# Shaping an antibody against a CoA-binding domain protein

The target is a CoA-binding domain-containing protein, possibly represented here by just one domain.

Target sequence: MRHDSTPEVIRELLTETKVWAVVGCSPEPARDSHRVAAFLQERGFRVIPVNPTVTGQILGEDCYPDLASIPATEGVEVVDIFRRSEHAGEYVDEAIAIGAKGVWLQLGVIDGAAVARAHAAGLSAVMDRCPAIELPRIVDV

The site spans helices and loops, mixing charged side chains with hydrophobic ones. The binder is an antibody Fv, made of the variable domains of a heavy chain (HC) and a light chain (LC).

Starting design: VH: QVQLVQSGAEVKKPGASVKVSCKAFGYTLSYYSMHWVRQAPGQGLEWVGWINPFDGETNYAQKFQGRVTMTRDTSISTAYMELSRLRSDDTAVYYCARLDNPEGALDIWGQGTMVTVSS VL: DIQMTQSPSSVSASVGDRVTIACRASESIGDELNWYQQRPGKAPQLLIYAANYLESGVPSRFSGSGSGTDFTLTINSLQPEDFATYYCQQSYGSHFTFGGGTKLEIK

Predicted starting complex, target first:
Amino acid sequence: MRHDSTPEVIRELLTETKVWAVVGCSPEPARDSHRVAAFLQERGFRVIPVNPTVTGQILGEDCYPDLASIPATEGVEVVDIFRRSEHAGEYVDEAIAIGAKGVWLQLGVIDGAAVARAHAAGLSAVMDRCPAIELPRIVDV
Amino acid sequence: QVQLVQSGAEVKKPGASVKVSCKAFGYTLSYYSMHWVRQAPGQGLEWVGWINPFDGETNYAQKFQGRVTMTRDTSISTAYMELSRLRSDDTAVYYCARLDNPEGALDIWGQGTMVTVSS
Amino acid sequence: DIQMTQSPSSVSASVGDRVTIACRASESIGDELNWYQQRPGKAPQLLIYAANYLESGVPSRFSGSGSGTDFTLTINSLQPEDFATYYCQQSYGSHFTFGGGTKLEIK
């Protein structure tokens, strides 16, 4: 099931937030999770990579093994999820737990029940979209 | 539903070029990287490279540098692989396959295109 | 490039047997290891992703394990449709690479 994101929610998350945690961020430049994270950095976002298999840095930022390990003082606003649909829900729940403003489920990541939980908790949610595709489409924000 | 359909078998002489097409159905081509993998008769799978159909960026295995060109036409949801200066050991089935963004696996494969290079 | 070494290159087994196939990466690839099944004359099909998750529709007799450099595909209680060639493949590096394949034949 797919929950369509409105243009208003997409614009809100892309223009009114700056600190994004990228779950499933790869250290490998050829991977989409790395390329999208780099894209966000180039546009002035602070990107905090989350990947349990990486020690050290990705794109010059310390990588954390999970969302809970990110210090609350970092002020994560959006959790961007590069995990398959059947695994995405736990990260949506973690985003709720850390008090994020929104969740962003990447292309091919669909979990309507998790998005419903995010909405019920007051978070904005975007599903089955990519910020590298959506941000260039925004005019005069 | 989600499907990749490739062009038909080709017979070529040494020194020629071949261009194989791969048409995507049921999803937006530009959102997923397209990989090409070949398999010579009786042999294993060999990765040729990928194209990101959104911006046209490519990455080729070293063995194919200078002989392979991957392109796409998003208006008809089609990716292409062209291999030049063919030789007999390029005889293989050529597959296109979609990369699953979140997990980095090749989740949808085309049916394959047999390319035969003979005198 | 990251080299993937599969063993054995072939195995002969009977219906009902348990078979284990090994795959080793030349450097750590975390869990970015996929397994594919290829039946004769057919395209490969994704079987297992991220080392140990079954692709939708794959029977539970298949399982994957391992992380880092050493990975295993296990097939419990072989069925006639399982006689095929199996490939591991890493998606960690900038160039993907496949193992050499393991042909599973009926004894």

All structures and binding effects described here are computed; none has been measured. Binder residues carry an HC or LC label, and unlabelled residues belong to the target. Numbering runs sequentially along each chain, without an antibody numbering scheme. Each candidate is built from, and compared with, the working design, meaning the best so far.

## The CDR-L1 edge

Candidate 1: is the LC Asp31 to Asn variant predicted to bind worse than the starting design?

Result: No, better, and it becomes the working design. The starting antibody cannot be placed reliably on the target, whereas this one can, with LC Asn31 resting against target Thr53. The mutation removes a negative charge while keeping nearly the same size. A neutral group may suit this spot, though that contact alone does not explain the gain.

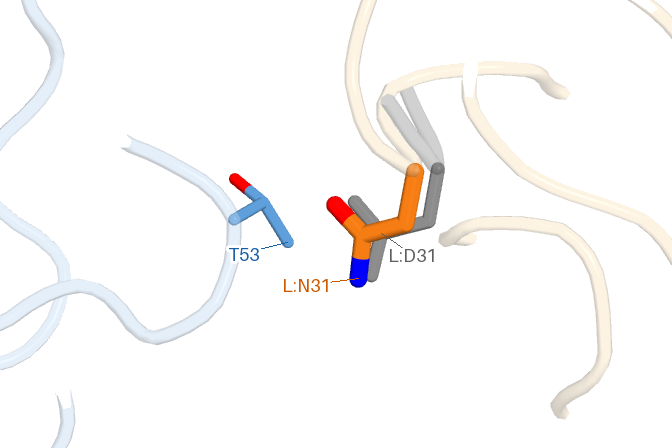
LC Asp31 to Asn beside Thr53, with the old side chain gray, the new one orange and target residues blue. Throughout, dashed lines are the polar contacts of just the one model drawn; the text counts only contacts that most of the models share.

## CDR-H3 and the neighboring light chain

Candidate 2: is predicted binding gained or reduced with HC Glu103 to Asp?

Result: Greatly reduced, so HC Glu103 stays. This CDR-H3 glutamate forms a salt bridge with Arg83, lies against Arg84 and hydrogen bonds to the Arg84 backbone. With aspartate, no dependable binding arrangement emerges. The charge is the same but the side chain is one carbon shorter, suggesting that reach matters here.

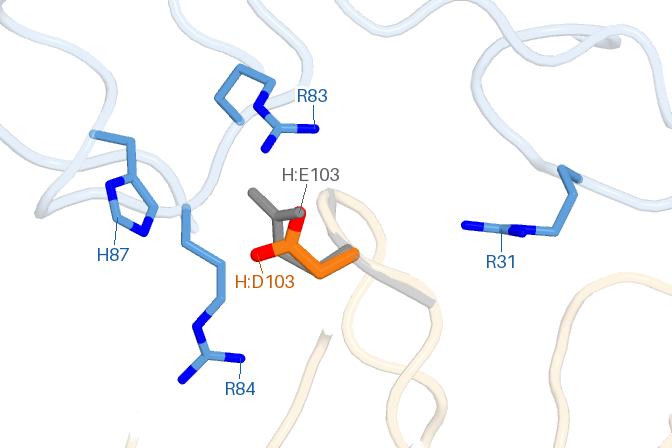
HC Glu103 to Asp, with Arg31, Arg83, Arg84 and His87.

Candidate 3: how is modelled binding affected by HC Pro102 to Asn together with LC Tyr49 to Thr?

Result: Negatively, and neither is kept. HC Pro102 sits against Phe82, Arg83 and Arg84. The framework residue LC Tyr49 leans on Arg84 and hydrogen bonds to Glu86 and His87. Once both are replaced, the antibody's placement is uncertain. Trading rings for small polar groups plausibly costs packing surface, but either mutation could be responsible.

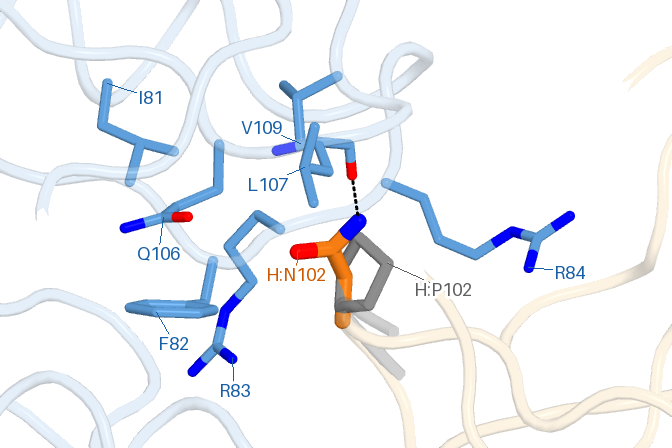
HC Pro102 to Asn, with nearby target residues including Phe82, Arg83 and Arg84.

Candidate 4: is HC Asn101 to Val worth making?

Result: Probably, yes. A gain in binding is predicted, and the valine is carried forward. The asparagine only grazes Arg31, Asp32 and Leu107, while valine nestles against Asp32, Phe82 and Leu107. Nearby, HC Glu103 gains packing against Arg83 and a hydrogen bond from its own backbone to Arg31. A compact nonpolar side chain likely suits the hydrophobic Phe82 and Leu107 better than an amide does.

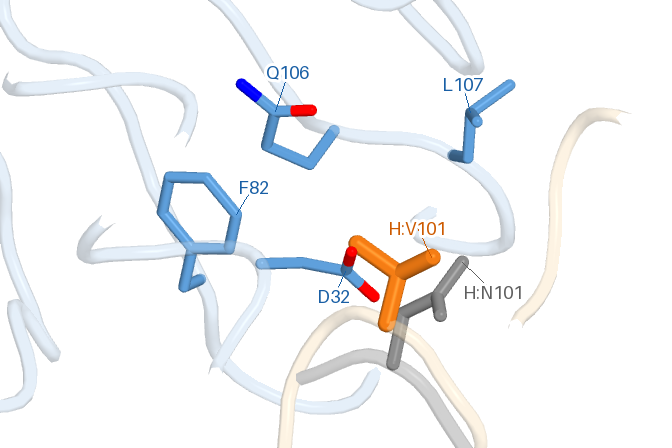
HC Asn101 to Val among Asp32, Phe82, Gln106 and Leu107.

Candidate 5: is the variant with HC Val101 to Gln and LC Tyr53 to Phe expected to bind worse than the working design?

Result: Yes, far worse, and both are dropped. Glutamine still meets Asp32 but loses Phe82 and Leu107. In CDR-L2, LC Phe53 lies against His87 just as the tyrosine does. The lost hydrophobic packing at HC position 101 is therefore the likelier cause, although the mutations are not tested separately.

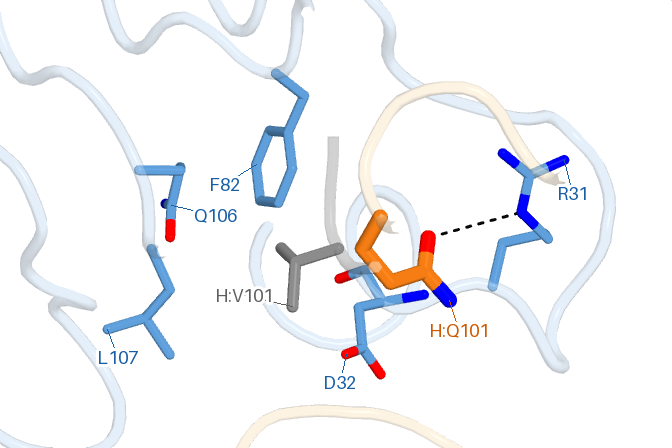
HC Val101 to Gln, with Arg31, Asp32, Phe82, Gln106 and Leu107.

## CDR-L3 and the margins of the interface

Candidate 6: does LC Ser91 to Asn bring a gain or a reduction in predicted binding?

Result: A gain, and LC Asn91 joins the working design. Before and after, this CDR-L3 position hydrogen bonds to Arg31 through its backbone. The larger amide might help support the loop, but the unchanged contact leaves the improvement unexplained.

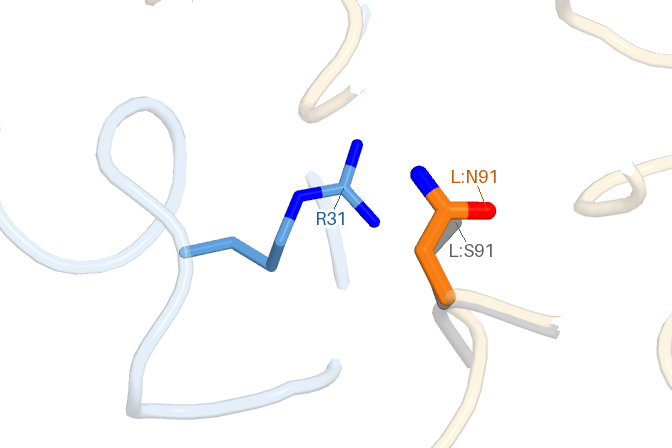
LC Ser91 to Asn beside Arg31.

Candidate 7: how do HC Ala105 to Val and LC Phe96 to Tyr affect computed binding?

Result: Positively, and both are kept. In CDR-H3, alanine and valine alike only brush Arg84. In CDR-L3, the phenylalanine has no consistent target contact, and tyrosine just reaches Arg31. Meanwhile, LC Asn31 loses its contact with Thr53, and the LC Ser94 backbone loses a hydrogen bond to Glu28. These changes do not account for the gain, which might come from packing within the antibody.

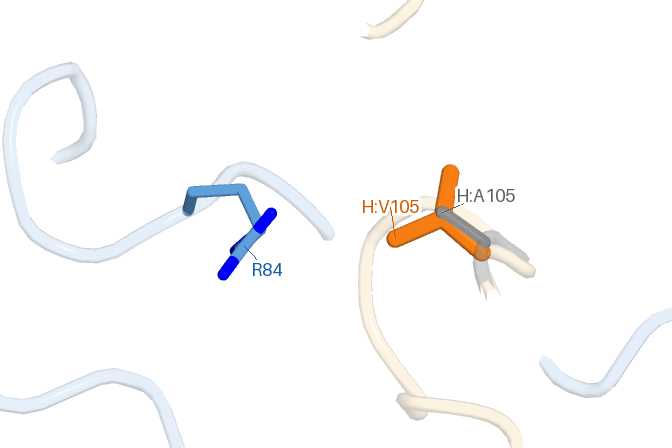
HC Ala105 to Val near Arg84.

Candidate 8: is there anything to gain from HC Asn52 to Leu?

Result: Not for binding; little change is expected, and HC Asn52 stays. Both side chains make only glancing contact with Arg35. This CDR-H2 position seems too peripheral for the switch from polar to hydrophobic to matter.

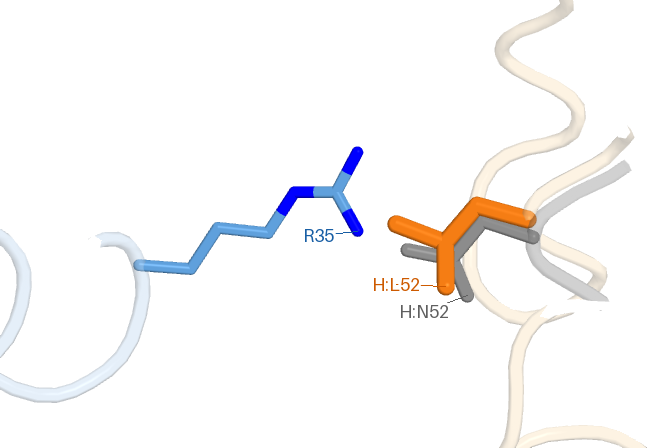
HC Asn52 to Leu near Arg35.

## CDR-H1, CDR-H3 and their surroundings

Candidate 9: does combining HC Tyr31 to Gln with HC Asp100 to Asn make predicted binding worse?

Result: Yes, much worse, and the working design stands. In CDR-H1, HC Tyr31 lies against Leu107 and Ile133 and hydrogen bonds to Arg137. In CDR-H3, HC Asp100 forms a salt bridge with Arg84. The double mutant has no convincing placement on the target. It gives up both an aromatic surface and a complementary charge, and their shares of the loss cannot be separated.

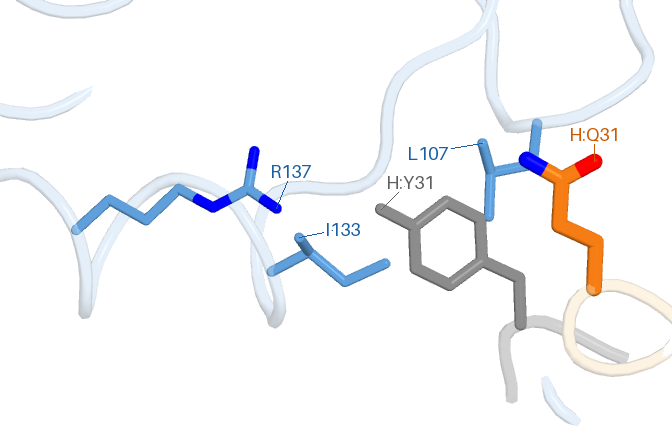
HC Tyr31 to Gln, with Leu107, Ile133 and Arg137.

Candidate 10: is modelled binding gained or reduced with HC Val101 to Lys?

Result: Reduced, so the valine remains. Lysine contacts Asp32, Gln106 and Leu107 and even forms a salt bridge with Asp32, but it loses Phe82. The new charge pair apparently fails to repay the lost packing and the cost of drawing a charged group out of water.

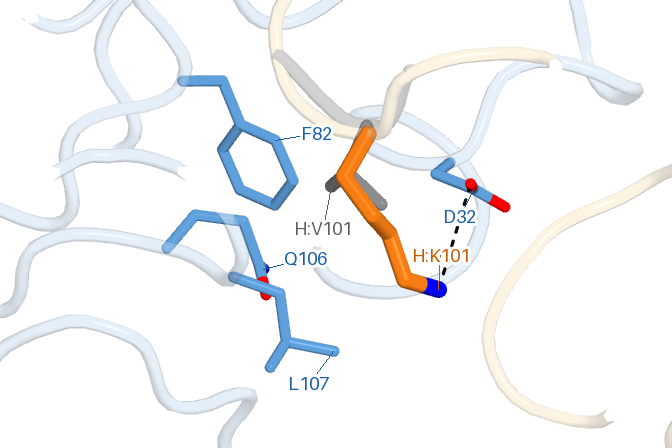
HC Val101 to Lys among Asp32, Phe82, Gln106 and Leu107.

Candidate 11: how is predicted binding affected by HC Leu99 to Arg plus HC Pro102 to Ala?

Result: Positively, and both CDR-H3 mutations are carried forward. The leucine has no lasting contact with the target, whereas arginine forms a salt bridge with Asp32 and hydrogen bonds to the Ala30 backbone. Alanine keeps proline's contacts with Phe82, Arg83 and Arg84, giving up Val109.

Elsewhere, HC Glu103 picks up packing against Arg83 and a hydrogen bond to the Arg84 backbone, and LC Tyr49 settles against His87. The new polar contacts or a resettled loop could be responsible, so neither mutation earns the credit alone.

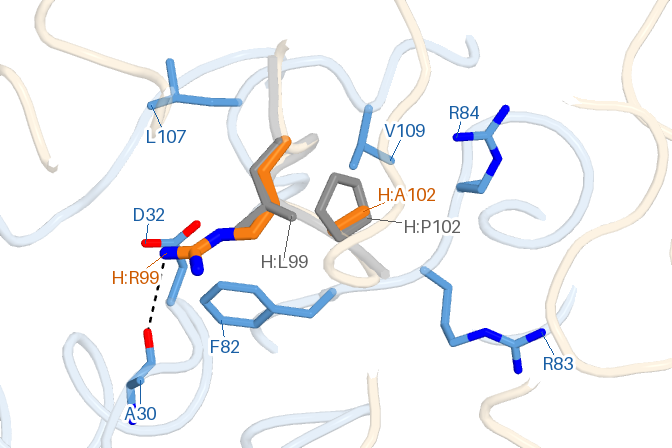
HC Leu99 to Arg and HC Pro102 to Ala, with target residues including Ala30, Asp32, Phe82, Arg83 and Arg84.

Candidate 12: is it worth pairing HC Arg99 to Tyr with LC Tyr49 to Asp?

Result: Probably not; binding is predicted to fall sharply, and neither is kept. The pair removes the arginine that engages Ala30 and Asp32, along with the tyrosine that meets Arg84, Glu86 and His87. The resulting complex is too uncertain to describe. Aspartate lacks tyrosine's ring and reach and might be repelled by Glu86, though the heavy-chain mutation may also contribute.

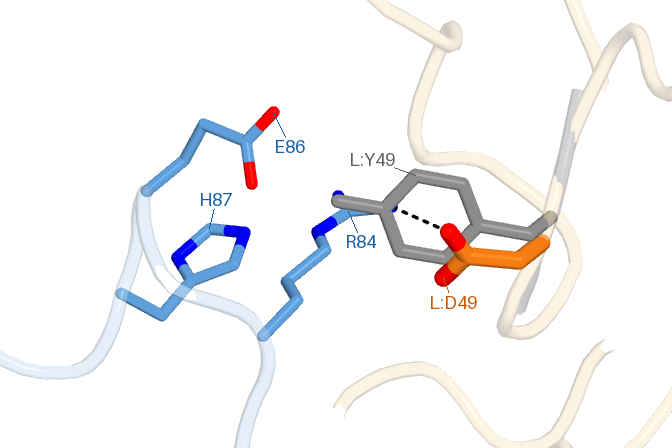
LC Tyr49 to Asp, with Arg84, Glu86 and His87.

Candidate 13: is the HC Arg99 to Gln variant predicted to bind worse than the working design?

Result: No, they are comparable, and HC Arg99 stays. Glutamine merely skims Arg31 and Asp32, without arginine's bonds to Ala30 and Asp32. HC Glu103 also loses its salt bridge with Arg83. The contacts would suggest a larger effect, so these particular bonds may contribute less than they appear to.

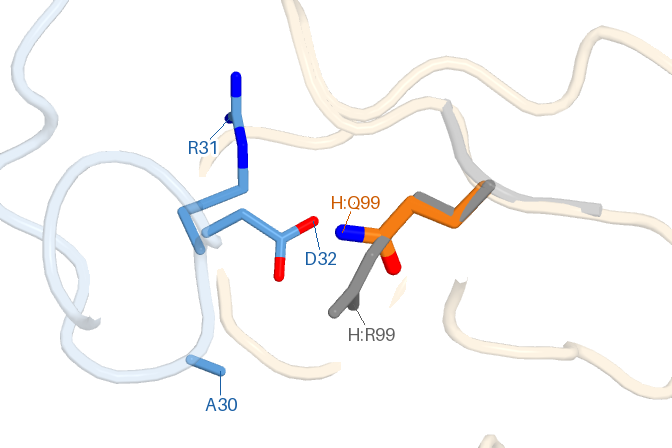
HC Arg99 to Gln, with Ala30, Arg31 and Asp32.

Candidate 14: does computed binding rise or fall with HC Val101 to Leu and LC Ser94 to His?

Result: It falls, and both are set aside. In CDR-L3, the serine lightly contacts Glu28 and Ala30, while histidine presses against Glu28 and hydrogen bonds to it through both backbone and side chain. Leucine, however, keeps Asp32 and Leu107 but loses Phe82. HC Glu103 also loses its Arg83 packing and its bond to the Arg84 backbone. One reading is that the longer leucine displaces CDR-H3, outweighing any benefit from histidine.

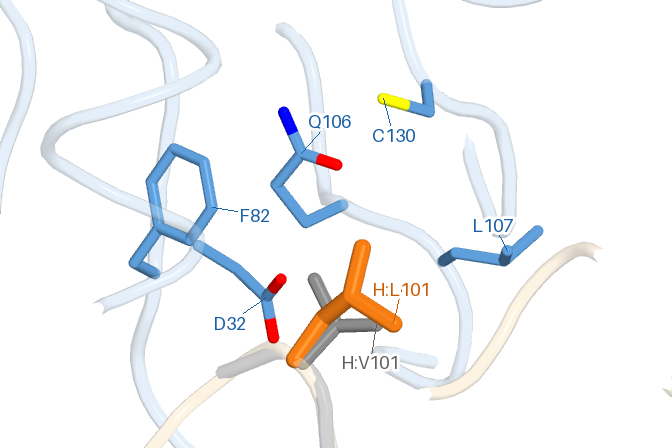
HC Val101 to Leu among Asp32, Phe82, Gln106, Leu107 and Cys130.

Candidate 15: how is predicted binding affected by HC Ala102 to Pro with LC Tyr53 to Phe?

Result: It isn't, really, and the working design is unchanged. Proline keeps alanine's contacts and regains Val109, and either light-chain ring rests against His87. HC Arg99 loses its Asp32 salt bridge, while HC Glu103 loses its Arg83 packing and its bond to the Arg84 backbone. Gains and losses may offset each other. The tolerance of LC Phe53 here also points toward HC Gln101 as the problem in candidate 5.

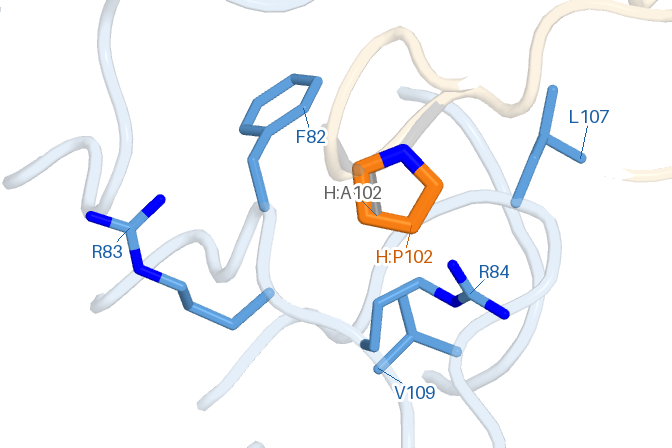
HC Ala102 to Pro, with Phe82, Arg83, Arg84, Leu107 and Val109.

## The whole interface

Candidate 11 is the best design overall, with a confidently modelled interface and far better predicted binding than the start. It carries HC Leu99 to Arg, HC Asn101 to Val, HC Pro102 to Ala, HC Ala105 to Val, LC Asp31 to Asn, LC Ser91 to Asn and LC Phe96 to Tyr.

Final design: VH: QVQLVQSGAEVKKPGASVKVSCKAFGYTLSYYSMHWVRQAPGQGLEWVGWINPFDGETNYAQKFQGRVTMTRDTSISTAYMELSRLRSDDTAVYYCARRDVAEGVLDIWGQGTMVTVSS VL: DIQMTQSPSSVSASVGDRVTIACRASESIGNELNWYQQRPGKAPQLLIYAANYLESGVPSRFSGSGSGTDFTLTINSLQPEDFATYYCQQNYGSHYTFGGGTKLEIK

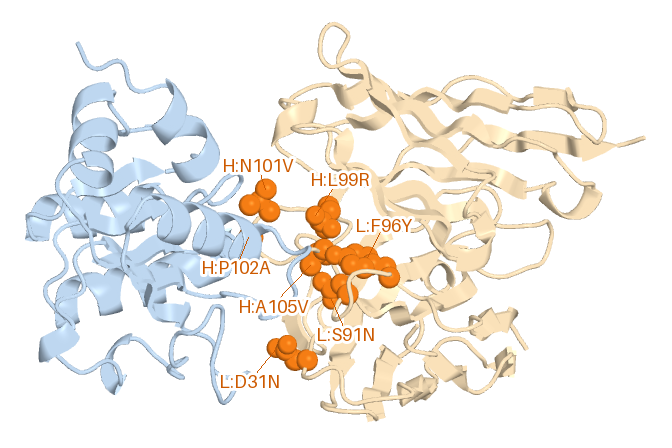
The final complex, with the target pale blue, the binder pale orange and side chains that differ from the start as orange spheres.

The predictions favor a CDR-H3 that sets compact nonpolar residues between acids. HC Val101 fits against Phe82 and Leu107, and alanine or proline serves at HC position 102. On either side, HC Asp100 pairs with Arg84 and HC Glu103 with Arg83. HC position 99 accepts arginine or glutamine, both long and polar.

Around this center, the favored model places more acids against the target's arginines: HC Glu57 with Arg35, LC Glu32 with Arg31, and LC Glu55 with Arg84, despite the nearby negative charge of Glu86. None of those three is tested by mutation. Tyrosines supply both packing and hydrogen bonds, HC Tyr31 at Leu107, Ile133 and Arg137, and LC Tyr49 at Arg84, Glu86 and His87. Asparagine is preferred at LC positions 31 and 91, for less evident reasons.

The predictions argue against shortening HC Glu103 and against polar or longer side chains at HC position 101 that miss Phe82, even when they add a salt bridge. On the evidence of paired mutations only, they also discourage removing the charge of HC Asp100 or the rings of HC Tyr31 and LC Tyr49.